# Nanobody mutations against ENL-like isoform X1

The target is protein ENL-like isoform X1 from *Dendropsophus ebraccatus*.

Target sequence (possibly a single domain): MHVLWLKAIQRVWWPLLSQVRPMWLLVATKYLLKITRRTTVEITLEVGHQAQLRKKPTSDGDTHNFTVFVRGPEQCDIEHFVEKVVFKLPDGYPKPKRVCREPPYKVEECACDDFILPIEVYFRNKEEPKKACFTYNLFLSIEGNPQVDNLRCEKLKFNNPTTEFRSKLLKAGGVISEP

Starting nanobody, numbered sequentially: QVQLVESGGGLVQAGGSLRLSCAVSGRTSNIRSMGWFRQAPGKEREFVATILVRYDITLYADSVKGRFTISRDTAKNMVFLQMNSLKIEDTALYYCAVAVLPSGRSPLDPGRYDYWGQGTQVTVSS

The two are predicted to dock like this:
């Protein structure tokens, strides 16, 4: 927040406000409140998976191992603003709703087919948004390659966050940008 | 919306061979797996073999590995089960099955498969 803009408002508006001093204070206060709330914090999540063909299928006939995860970029600690991550596996899995309340936010499982994996990232936020929802395509192979390593970057933008939540975002490596 | 018709069952002596066929018709573009199950009198339906269509991987029950071969003809929408070195315990009603819907269920689980044929009898005599 730039205190210099308040000084500029006072300098530019002073000749006009000499007749209506209470109005100048109201206008300056409203403008200052608008400036102090007009922030956007940007933060990146990495959502990805690895899959590998097994030498021998499991006893249940699954052909691949996979790991799916949500993490911060290098040097970022998303635990500061993430309450939990929920991975919604297909109903054929035991306990298909997989909840990770602390890092590493990941699921390690076996599969024999591709599927769409809904992922919900819950924020330590007292206001909306409380979560982000992603639809992740979990594929086991590309062009016959027995190993897959895939990563998707998701940029989250938080407009006018509370002071408390902004602090958590910045500790996690979030970056302030102007609206 | 998918129909399955098995054929090729019959009576065969132990040690003999038999080839089952399954004609698959209807909306076949979304088939995820195609397999064979069997049910002997007084027993539950058991897994025999399946093809995982996406990655062209075949899976077999331990009791039939090395003796049975599952294959398909993609152009004709046919699934085959070549049964060699047949044993008396292979006597059963053999069902063709296909999975269309994503489920995450095991390919060995009958509950994965959405459409079933009426079955063809295989009887192995001593």
């Amino acid at each position: 927040m730039h205190v210099l803009w308040l000084k500029a408002i006072q300098r530019v508006w002073w000749p006009l406000l000499s007749q209506v001093r209470p109005m100048w204070l109201l206008v300056a206060t409203k403008y200052l409140l608008k400036i102090t709330r007009r922030t956007t914090v940007e933060i990146t999540l990495e959502v990805g998976h690895q899959a590998q063909l097994r030498k021998k299928p499991t006893s249940d006939g699954d052909t691949h191992n996979f790991t799916v995860f949500v993490r911060g970029p290098e040097q970022c600690d998303i635990e500061h603003f993430v309450e939990k991550v929920v991975f919604k596996l297909p109903d054929g899995y035991p306990k298909p709703k997989r909840v990770c309340r602390e890092p590493p936010y990941k699921v390690e499982e076996c599969a024999c087919d591709d599927f769409i994996l809904p992922i919900e990232v819950y924020f330590r936020n007292k206001e909306e948004p409380k979560k982000a929802c992603f639809t992740y395509n979990l594929f086991l192979s590309i062009e016959g390659n027995p190993q897959v390593d895939n990563l998707r970057c998701e940029k989250l933008k938080f407009n006018n966050p509370t002071t408390e939540f902004r602090s958590k975002l910045l500790k996690a490596g979030g970056v302030i940008s102007e609206p | 919306q998918v129909q399955l018709v098995e054929s090729g069952g019959g009576l065969v002596q132990a040690g003999g061979s038999l080839r089952l066929s399954c004609a698959v018709s209807g909306r076949t573009s979304n088939i995820r797996s195609m397999g064979w199950f069997r049910q002997a009198p007084g027993k539950e339906r058991e897994f025999v073999a399946t093809i995982l269509v996406r990655y062209d991987i075949t899976l077999y029950a331990d009791s039939v590995k090395g003796r049975f071969t599952i294959s398909r003809d993609t152009a004709k929408n046919m699934v085959f089960l070549q049964m060699n070195s047949l044993k008396i315990e292979d006597t059963a009603l053999y069902y063709c099955a296909v999975a269309v819907l994503p489920s995450g269920r095991s390919p060995l689980d009958p509950g994965r498969y959405d459409y079933w044929g009426q079955g063809t009898q295989v009887t192995v005599s001593s």

All structures and binding effects described here are computed predictions, not measurements.

## p.Leu59Ile/p.Ser106Leu

In the parent sequence (the best design so far, here the starting nanobody), CDR2 Leu59 rests on target Pro57 and Gly61, and CDR3 Ser106 hydrogen-bonds to the backbone of target Asp60. Predicted binding is much weaker for the mutant, which has no reliable pose. Loss of the serine hydroxyl or altered branching at position 59 could be responsible.

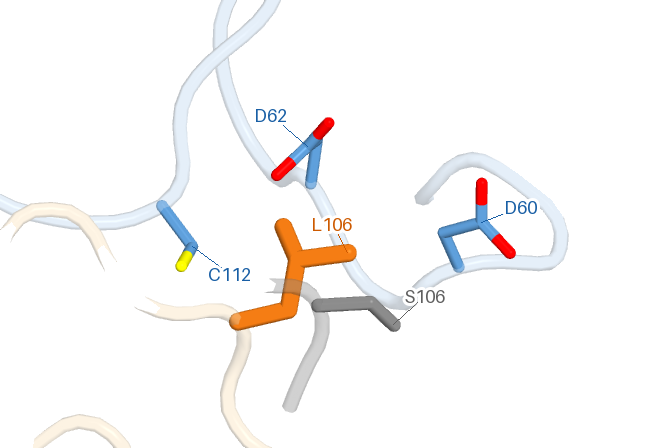
p.Ser106Leu near target Asp60, Asp62 and Cys112, with the old side chain gray, the new one orange and target residues blue. In every panel, a dashed line is a polar contact in that particular model; the discussion ignores those that don't recur across predictions.

## p.Arg32Tyr/p.Leu52Val/p.Tyr55Trp/p.Ser106Thr

Binder Arg32 in CDR1 forms a salt bridge with target Asp113, Leu52 touches target Cys112, Tyr55 packs and hydrogen-bonds at target Asp114, Leu140 and Ser141, and Ser106 bonds to target Asp60. This mutant is far less likely to bind, by the model. Its placement is uncertain, and the lost charge pair is one of several plausible causes.

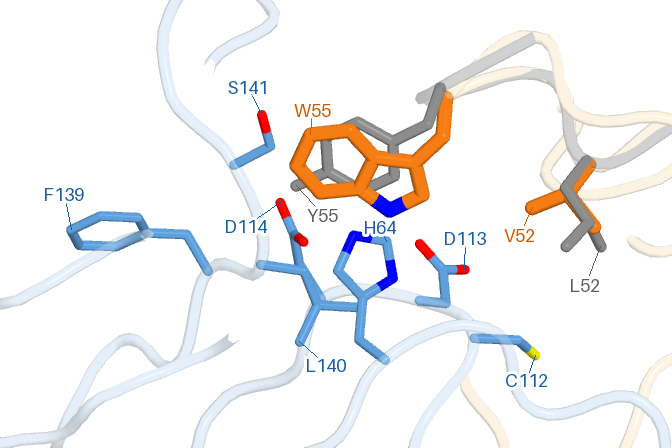
p.Tyr55Trp and p.Leu52Val in superposition, near target His64, Cys112, Asp114 and Leu140.

## p.Ser33Ile/p.Tyr55Phe/p.Leu108Phe

Binder Ser33 has no stable contact, Tyr55 bonds to target Asp114 and the Leu140–Ser141 backbone, and Leu108 lies against target Asp60. Predicted affinity rises, and the mutant becomes the parent sequence.

Binder Phe108 covers target Ser59, Asp60 and Gly61, while Ile33 grazes target Cys112. Phe55 gives up the hydrogen bonds but packs against target His64, Asp113, Leu140 and Ser141, and binder Arg54 gains a bond to that serine's backbone. Broader packing probably compensates for the missing hydroxyl, although no mutation is tested alone.

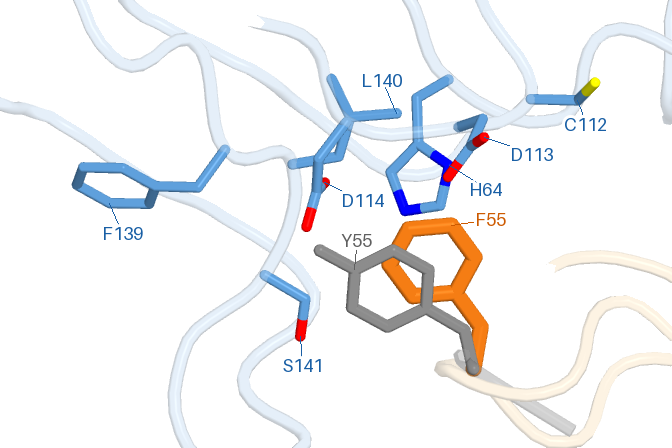
p.Tyr55Phe beside target His64, Asp113, Asp114, Leu140 and Ser141.

## p.Arg32Asn/p.Leu52Ile/p.Arg54Tyr

Binder Arg32 and Arg54 pair with target Asp113 and Asp114, respectively, and Leu52 sits on target Thr63 and Cys112. The calculation strongly disfavors this mutant and finds no dependable pose. Removing both positive charges opposite the adjacent aspartates is a likely reason.

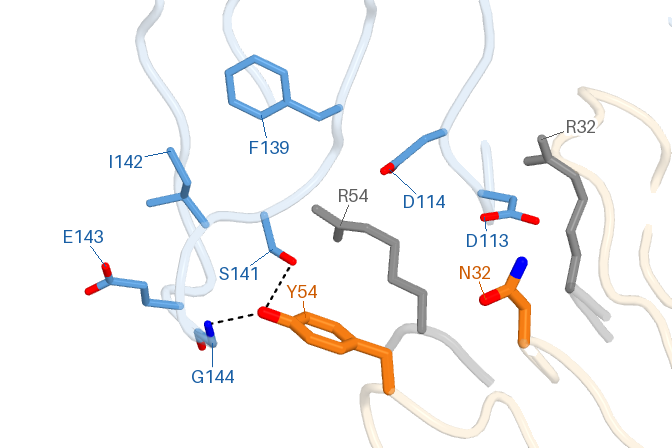
p.Arg54Tyr and p.Arg32Asn near target Asp113, Asp114 and Ser141.

## p.Arg54Lys/p.Arg105Glu/p.Phe108Leu

Binder Arg54 engages target Asp114 and the Ser141 backbone, Arg105 brushes target Asp91 and Gly92, and Phe108 spans target Ser59–Gly61. The result is a much poorer predicted binder.

Lys54 keeps the salt bridge but loses the backbone bond, Leu108 reaches only target Asp60, and Glu105 just skims target Gly92. Binder Ser103 and Gly104 also lose their bonds to target Asp91. A negative charge near this acidic surface may add to the cost of reduced packing.

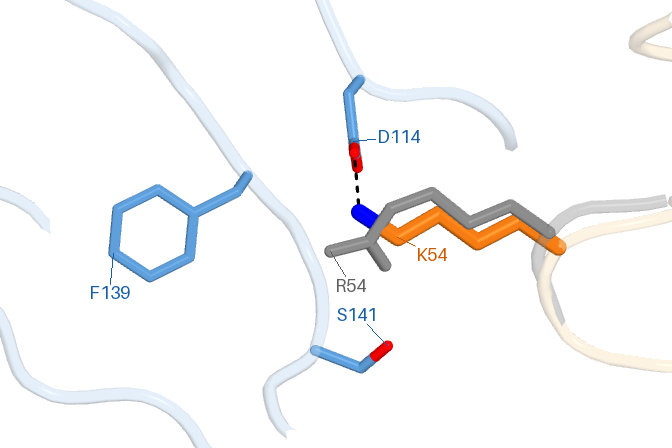
p.Arg54Lys with target Asp114, Phe139 and Ser141.

## p.Phe55Lys/p.Leu59Met/p.Arg105His

Binder Phe55 contacts target His64, Asp113, Leu140 and Ser141; Leu59 covers target Pro57, Gly61 and Thr63; and Arg105 lightly touches target Asp91 and Gly92. Predicted affinity falls sharply, and the model cannot place the mutant with confidence. Lysine may be costly to bury beside target Leu140, but the other mutations could matter as much.

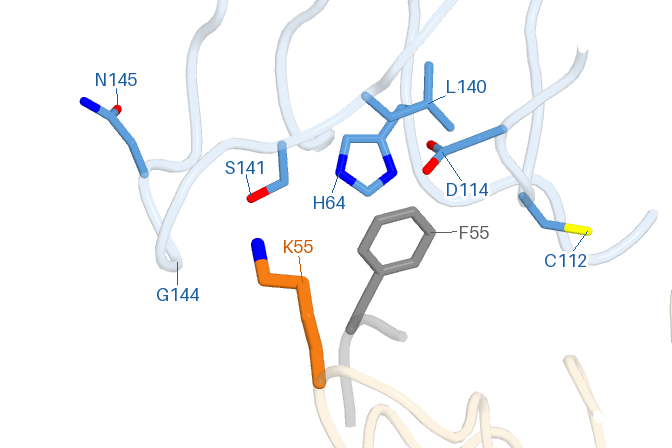
p.Phe55Lys in superposition, near target His64, Leu140 and Ser141.

## p.Leu101Lys/p.Gly111Glu

Neither Leu101 nor Gly111, both in the binder's CDR3, touches the target consistently. Predicted binding is essentially unchanged, and the parent sequence is kept. The new residues also stay clear of the target, which probably explains why their charges are tolerated.

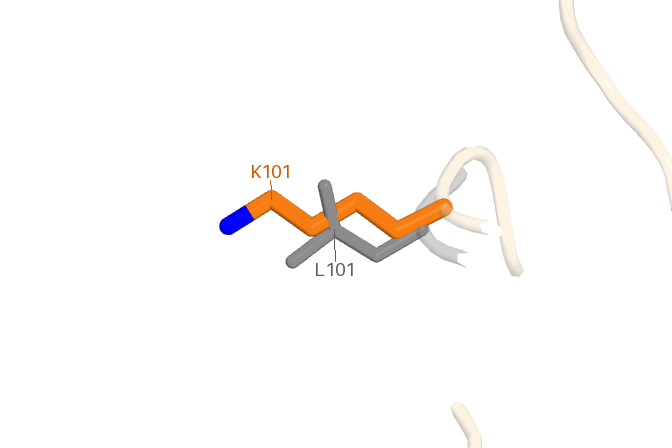
p.Leu101Lys, with no target residue close enough to draw.

## p.Ser29Phe/p.Leu101Lys

Binder Ser29, in CDR1, lacks a lasting target contact, as does Leu101. The calculation rates this mutant about level with the parent sequence, which stays in place. Neither replacement engages the target, so the added ring apparently has nothing there to pack against.

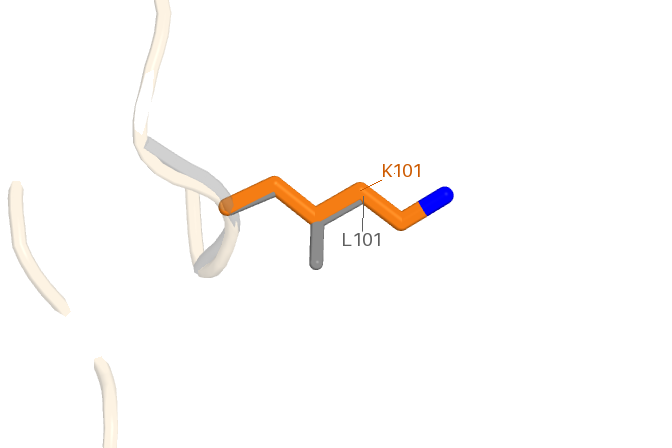
p.Leu101Lys, without any target residue within drawing range.

## p.Ser29Phe/p.Leu101Lys/p.Ser103Leu/p.Asp109Ser

Of these binder residues, only Ser103 has a steady contact, a hydrogen bond to the backbone of target Asp91. Predicted binding is stronger, and all four mutations enter the parent sequence.

Leu103 packs against target Pro90, and the neighboring CDR3 contacts shift. Binder Gly104 trades its backbone bond with target Asp91 for bonds with Cys112 and Asp113. Binder Arg105 gains a salt bridge to target Asp60, which Ser106 releases. Because p.Ser29Phe/p.Leu101Lys was neutral, the gain probably comes from p.Ser103Leu, p.Asp109Ser or both. Leucine may reseat the loop, while Ser109, though out of contact, removes a negative charge from a loop facing aspartates.

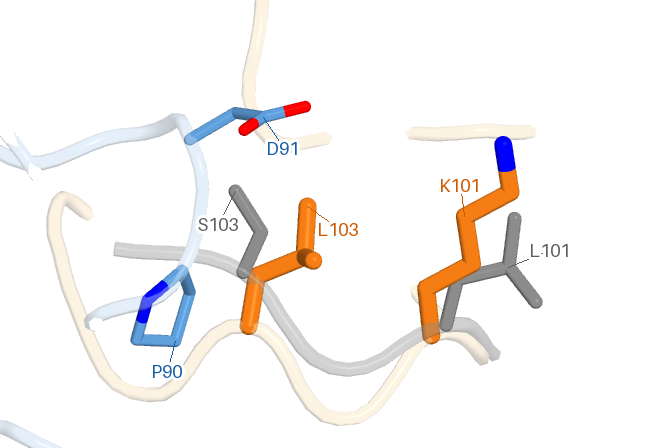
p.Ser103Leu and p.Leu101Lys, with target Pro90 and Asp91.

## p.Leu52Arg/p.Leu103Arg/p.Arg105Asp/p.Phe108Arg

Binder Leu52 packs against target Thr63 and Cys112, Leu103 against Pro90, and Phe108 against Ser59–Gly61. Binder Arg105 forms salt bridges with target Asp60 and Asp62. By the model, this mutant is much less likely to bind, and no credible pose emerges. Asp105 would face like charges, and the new arginines replace nonpolar packing groups, so extra positive charge does not seem sufficient in itself.

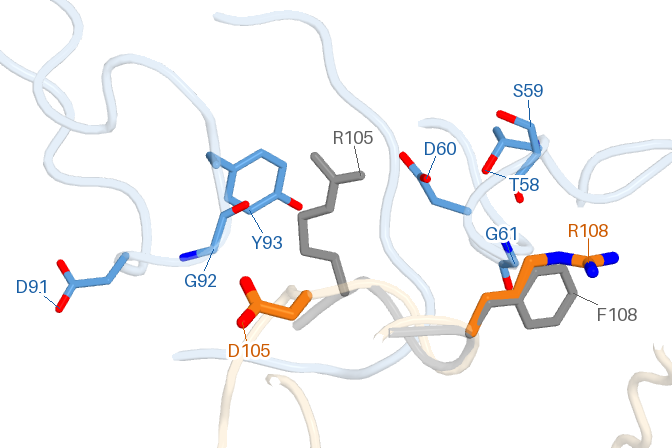
p.Arg105Asp and p.Phe108Arg in superposition, near target Ser59, Asp60, Gly61 and Tyr93.

## p.Arg32Lys/p.Leu52Met/p.Arg54Leu/p.Phe108His

Binder Arg32 and Arg54 pair with target Asp113 and Asp114, Leu52 meets target Thr63 and Cys112, and Phe108 lies along target Ser59–Gly61. Predicted affinity drops steeply.

Both salt bridges disappear, even though Lys32 remains positive and touches target Asp113. Leu54 packs against target Ser141, Met52 makes only glancing contacts, and His108 engages just target Asp60. Binder Leu103 also leaves target Pro90. The lost charge pairs and looser packing probably both contribute.

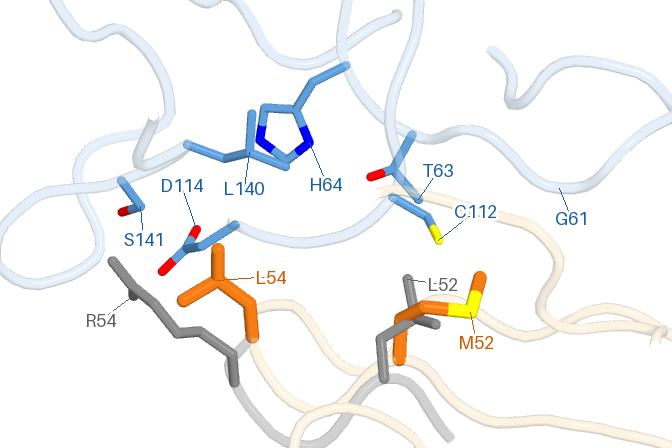
p.Arg54Leu and p.Leu52Met near target Thr63, Cys112, Asp114 and Ser141.

## p.Pro102Gly/p.Gly104Tyr/p.Ser106Trp

Binder Pro102 skims target Pro90, Asp114 and Phe115. Gly104 bonds backbone to backbone with target Cys112 and Asp113, and Ser106 has a backbone hydrogen bond with target Asp62. The mutant is a poorer predicted binder.

It adopts a different pose, with Tyr104 on target Ile176, Trp106 on target Gln75, Cys76, Ala172 and Gly173, and Gly102 out of contact. The large rings may not fit where CDR3 originally lay close against the target.

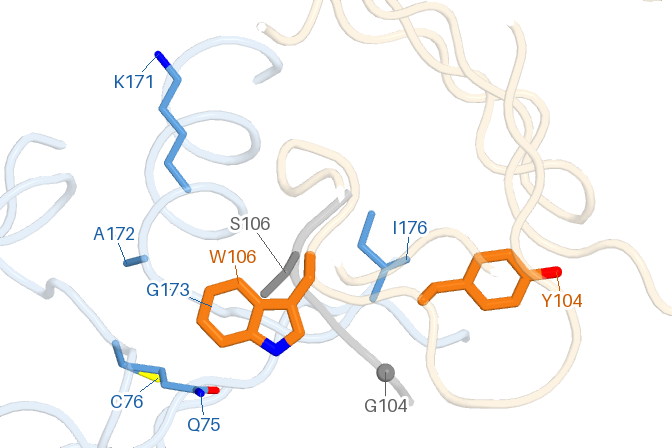
p.Gly104Tyr and p.Ser106Trp in superposition, near target Gln75, Cys76, Ala172 and Ile176.

## p.Arg32Asn/p.Arg105Lys/p.Phe108Pro/p.Arg112Phe

Binder Arg32 and Arg112 both pair with target Asp113. Arg105 bridges target Asp60 and Asp62 and lies on Gly92 and Tyr93, while Phe108 packs along target Ser59–Gly61 and bonds to the Asp60 backbone. Predicted binding is far weaker, with no trustworthy pose. Target Asp113 is left without these charge partners, and proline lacks both an aromatic face and a backbone NH; either could be costly.

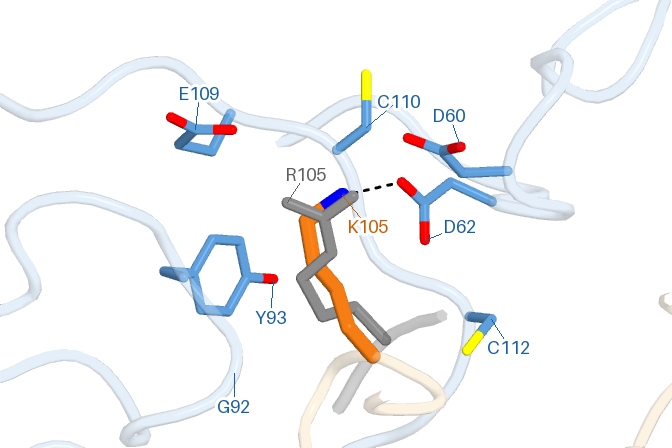
p.Arg105Lys near target Asp60, Asp62, Gly92 and Tyr93.

## p.Phe55Leu/p.Pro102Asn/p.Gly104Arg/p.Arg105Trp

Binder Phe55 touches target His64, Leu140 and Ser141, and Pro102 grazes target Pro90, Asp114 and Phe115. Gly104 bonds to the target's Cys112–Asp113 backbone, and Arg105 pairs with target Asp60 and Asp62. This combination is disfavored by the calculation.

Trp105 finds no stable partner, but Arg104 takes over the contacts with target Asp62, Gly92 and Tyr93. Leu55 packs against target His64, Cys112 and Leu140, and Asn102 against target Phe115. The relocated arginine may compensate only partly, since the Asp60 salt bridge and the original backbone pairing are lost.

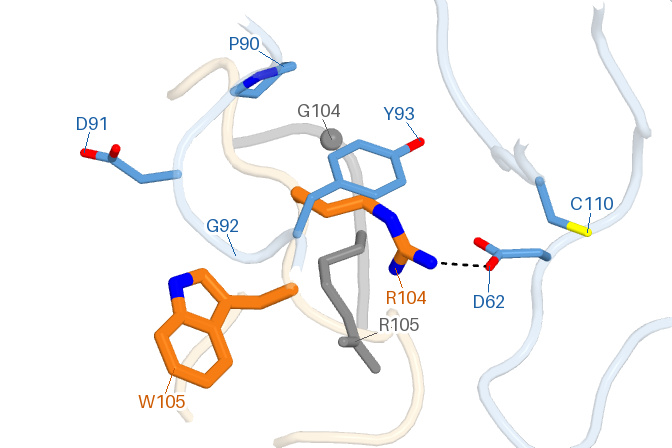
p.Gly104Arg and p.Arg105Trp in superposition, near target Asp62, Asp91, Gly92 and Tyr93.

## p.Leu103Ser/p.Phe108Leu

These mutations restore the starting residues where binder Leu103 meets target Pro90 and Phe108 covers target Ser59–Gly61. Predicted affinity falls substantially.

Ser103 only brushes target Asp91, and Leu108 retains target Asp60 and Gly61 but not Ser59. Binder Gly104 loses its bonds to target Cys112 and Asp113, and Arg105 its salt bridge to target Asp60. Those contacts arrived together with Leu103, which suggests that it helps position the loop, although the two reversions are not separated.

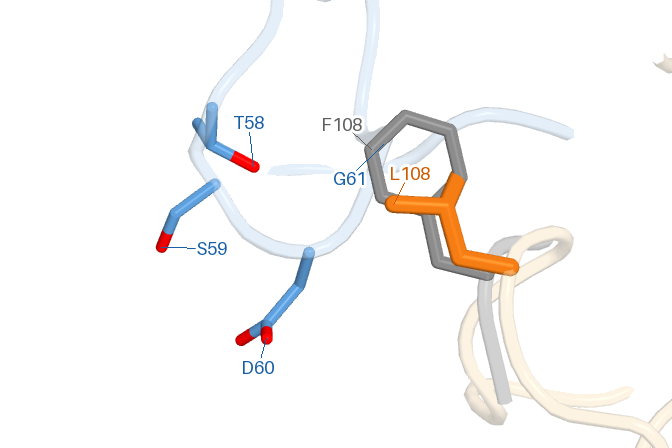
p.Phe108Leu against target Thr58, Ser59, Asp60 and Gly61.

## p.Leu103Ile/p.Arg105Leu/p.Phe108Trp

Binder Leu103 rests on target Pro90, Arg105 pairs with target Asp60 and Asp62, and Phe108 lines target Ser59–Gly61. The model strongly disfavors the mutant and leaves its pose unresolved. Leucine cannot replace the salt bridges, and the altered shapes at positions 103 and 108 may also fit poorly.

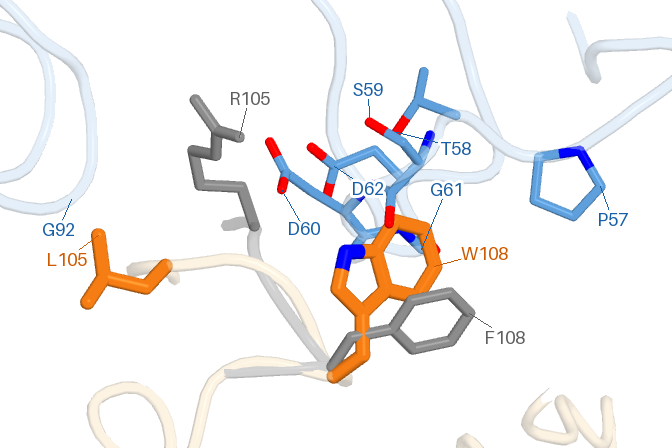
p.Phe108Trp and p.Arg105Leu in superposition, near target Ser59, Asp60, Gly61 and Asp62.

## p.Phe55Thr/p.Phe108Tyr

Binder Phe55 packs against target His64, Leu140 and Ser141, and Phe108 against target Ser59–Gly61. The mutant is a better predicted binder and becomes the parent sequence.

Tyr108 preserves the ring packing, whereas Thr55 only grazes target His64 and Ser141. Binder Arg32 gains a bond to the backbone of target Asp114, and Arg54 loses its bond to target Ser141. These contacts do not clearly explain the gain, but they suggest that position 55 needs no aromatic ring.

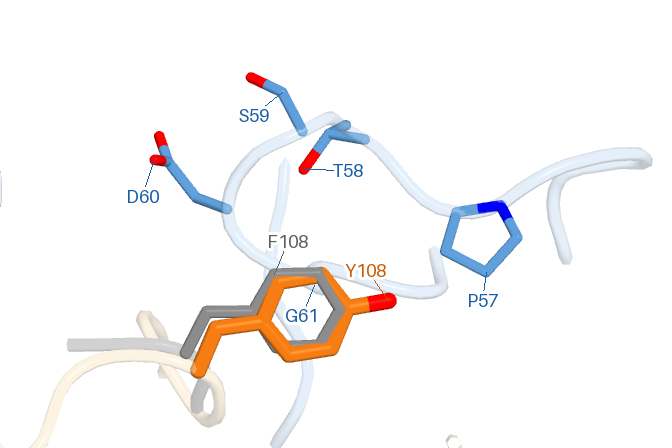
p.Phe108Tyr alongside target Pro57, Ser59, Asp60 and Gly61.

## p.Arg32Gly/p.Leu52Ala/p.Ile57Phe/p.Pro107Ala

Binder Arg32 engages target Asp113 and the Asp114 backbone. Leu52 packs against target Thr63 and Cys112, Ile57 against Thr63, and Pro107 against Gly61 and Cys112. Predicted binding is considerably weaker.

Gly32 and Ala52 make only faint contact, and Phe57 moves onto target Leu53 and His64. Ala107 keeps the packing and adds a backbone bond with target Asp60. The missing salt bridge and the uncovered target Thr63 probably outweigh these new contacts.

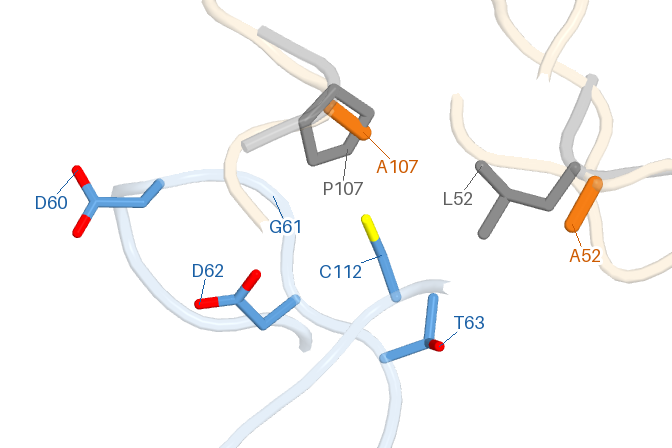
p.Pro107Ala and p.Leu52Ala near target Asp60, Gly61, Thr63 and Cys112.

## Final design and target preferences

The best design carries p.Ser29Phe/p.Ser33Ile/p.Tyr55Thr/p.Leu101Lys/p.Ser103Leu/p.Leu108Tyr/p.Asp109Ser relative to the start. Its predicted binding is much stronger, and its interface is modelled with confidence.

Final sequence: QVQLVESGGGLVQAGGSLRLSCAVSGRTFNIRIMGWFRQAPGKEREFVATILVRTDITLYADSVKGRFTISRDTAKNMVFLQMNSLKIEDTALYYCAVAVKPLGRSPYSPGRYDYWGQGTQVTVSS

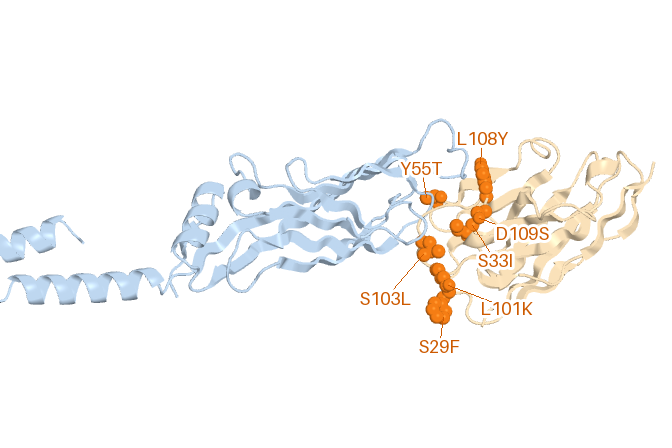
The final complex, with the target pale blue, the binder pale orange and side chains that differ from the start as orange spheres.

The predictions favor arginines placed opposite the target's loop aspartates: binder Arg32 at Asp113, Arg54 at Asp114, and Arg105 at Asp60 and Asp62. Every mutant that replaces one of these is a poorer predicted binder, even with lysine, although other mutations always accompany the change.

Between these charges, the model prefers close nonpolar packing. Binder Leu52, Ile57, Leu59 and Pro107 cover target Pro57, Gly61, Thr63 and Cys112, and tyrosine or phenylalanine at binder position 108 lies along target Ser59–Gly61. Leucine is favored at binder position 103, apparently helping the small Gly104 to pair with the target's Cys112–Asp113 backbone while Ser106 bonds with target Asp62. Binder position 55 accommodates threonine as well as phenylalanine or tyrosine, and positions 29, 101 and 111 tolerate the changes tried.

The calculations argue against acidic or nonpolar residues at binder position 105, bulky ones at 104 and 106, and charged or smaller ones at 52 and 108. Since each was tested in combination, these remain inferences about what the predictions favor.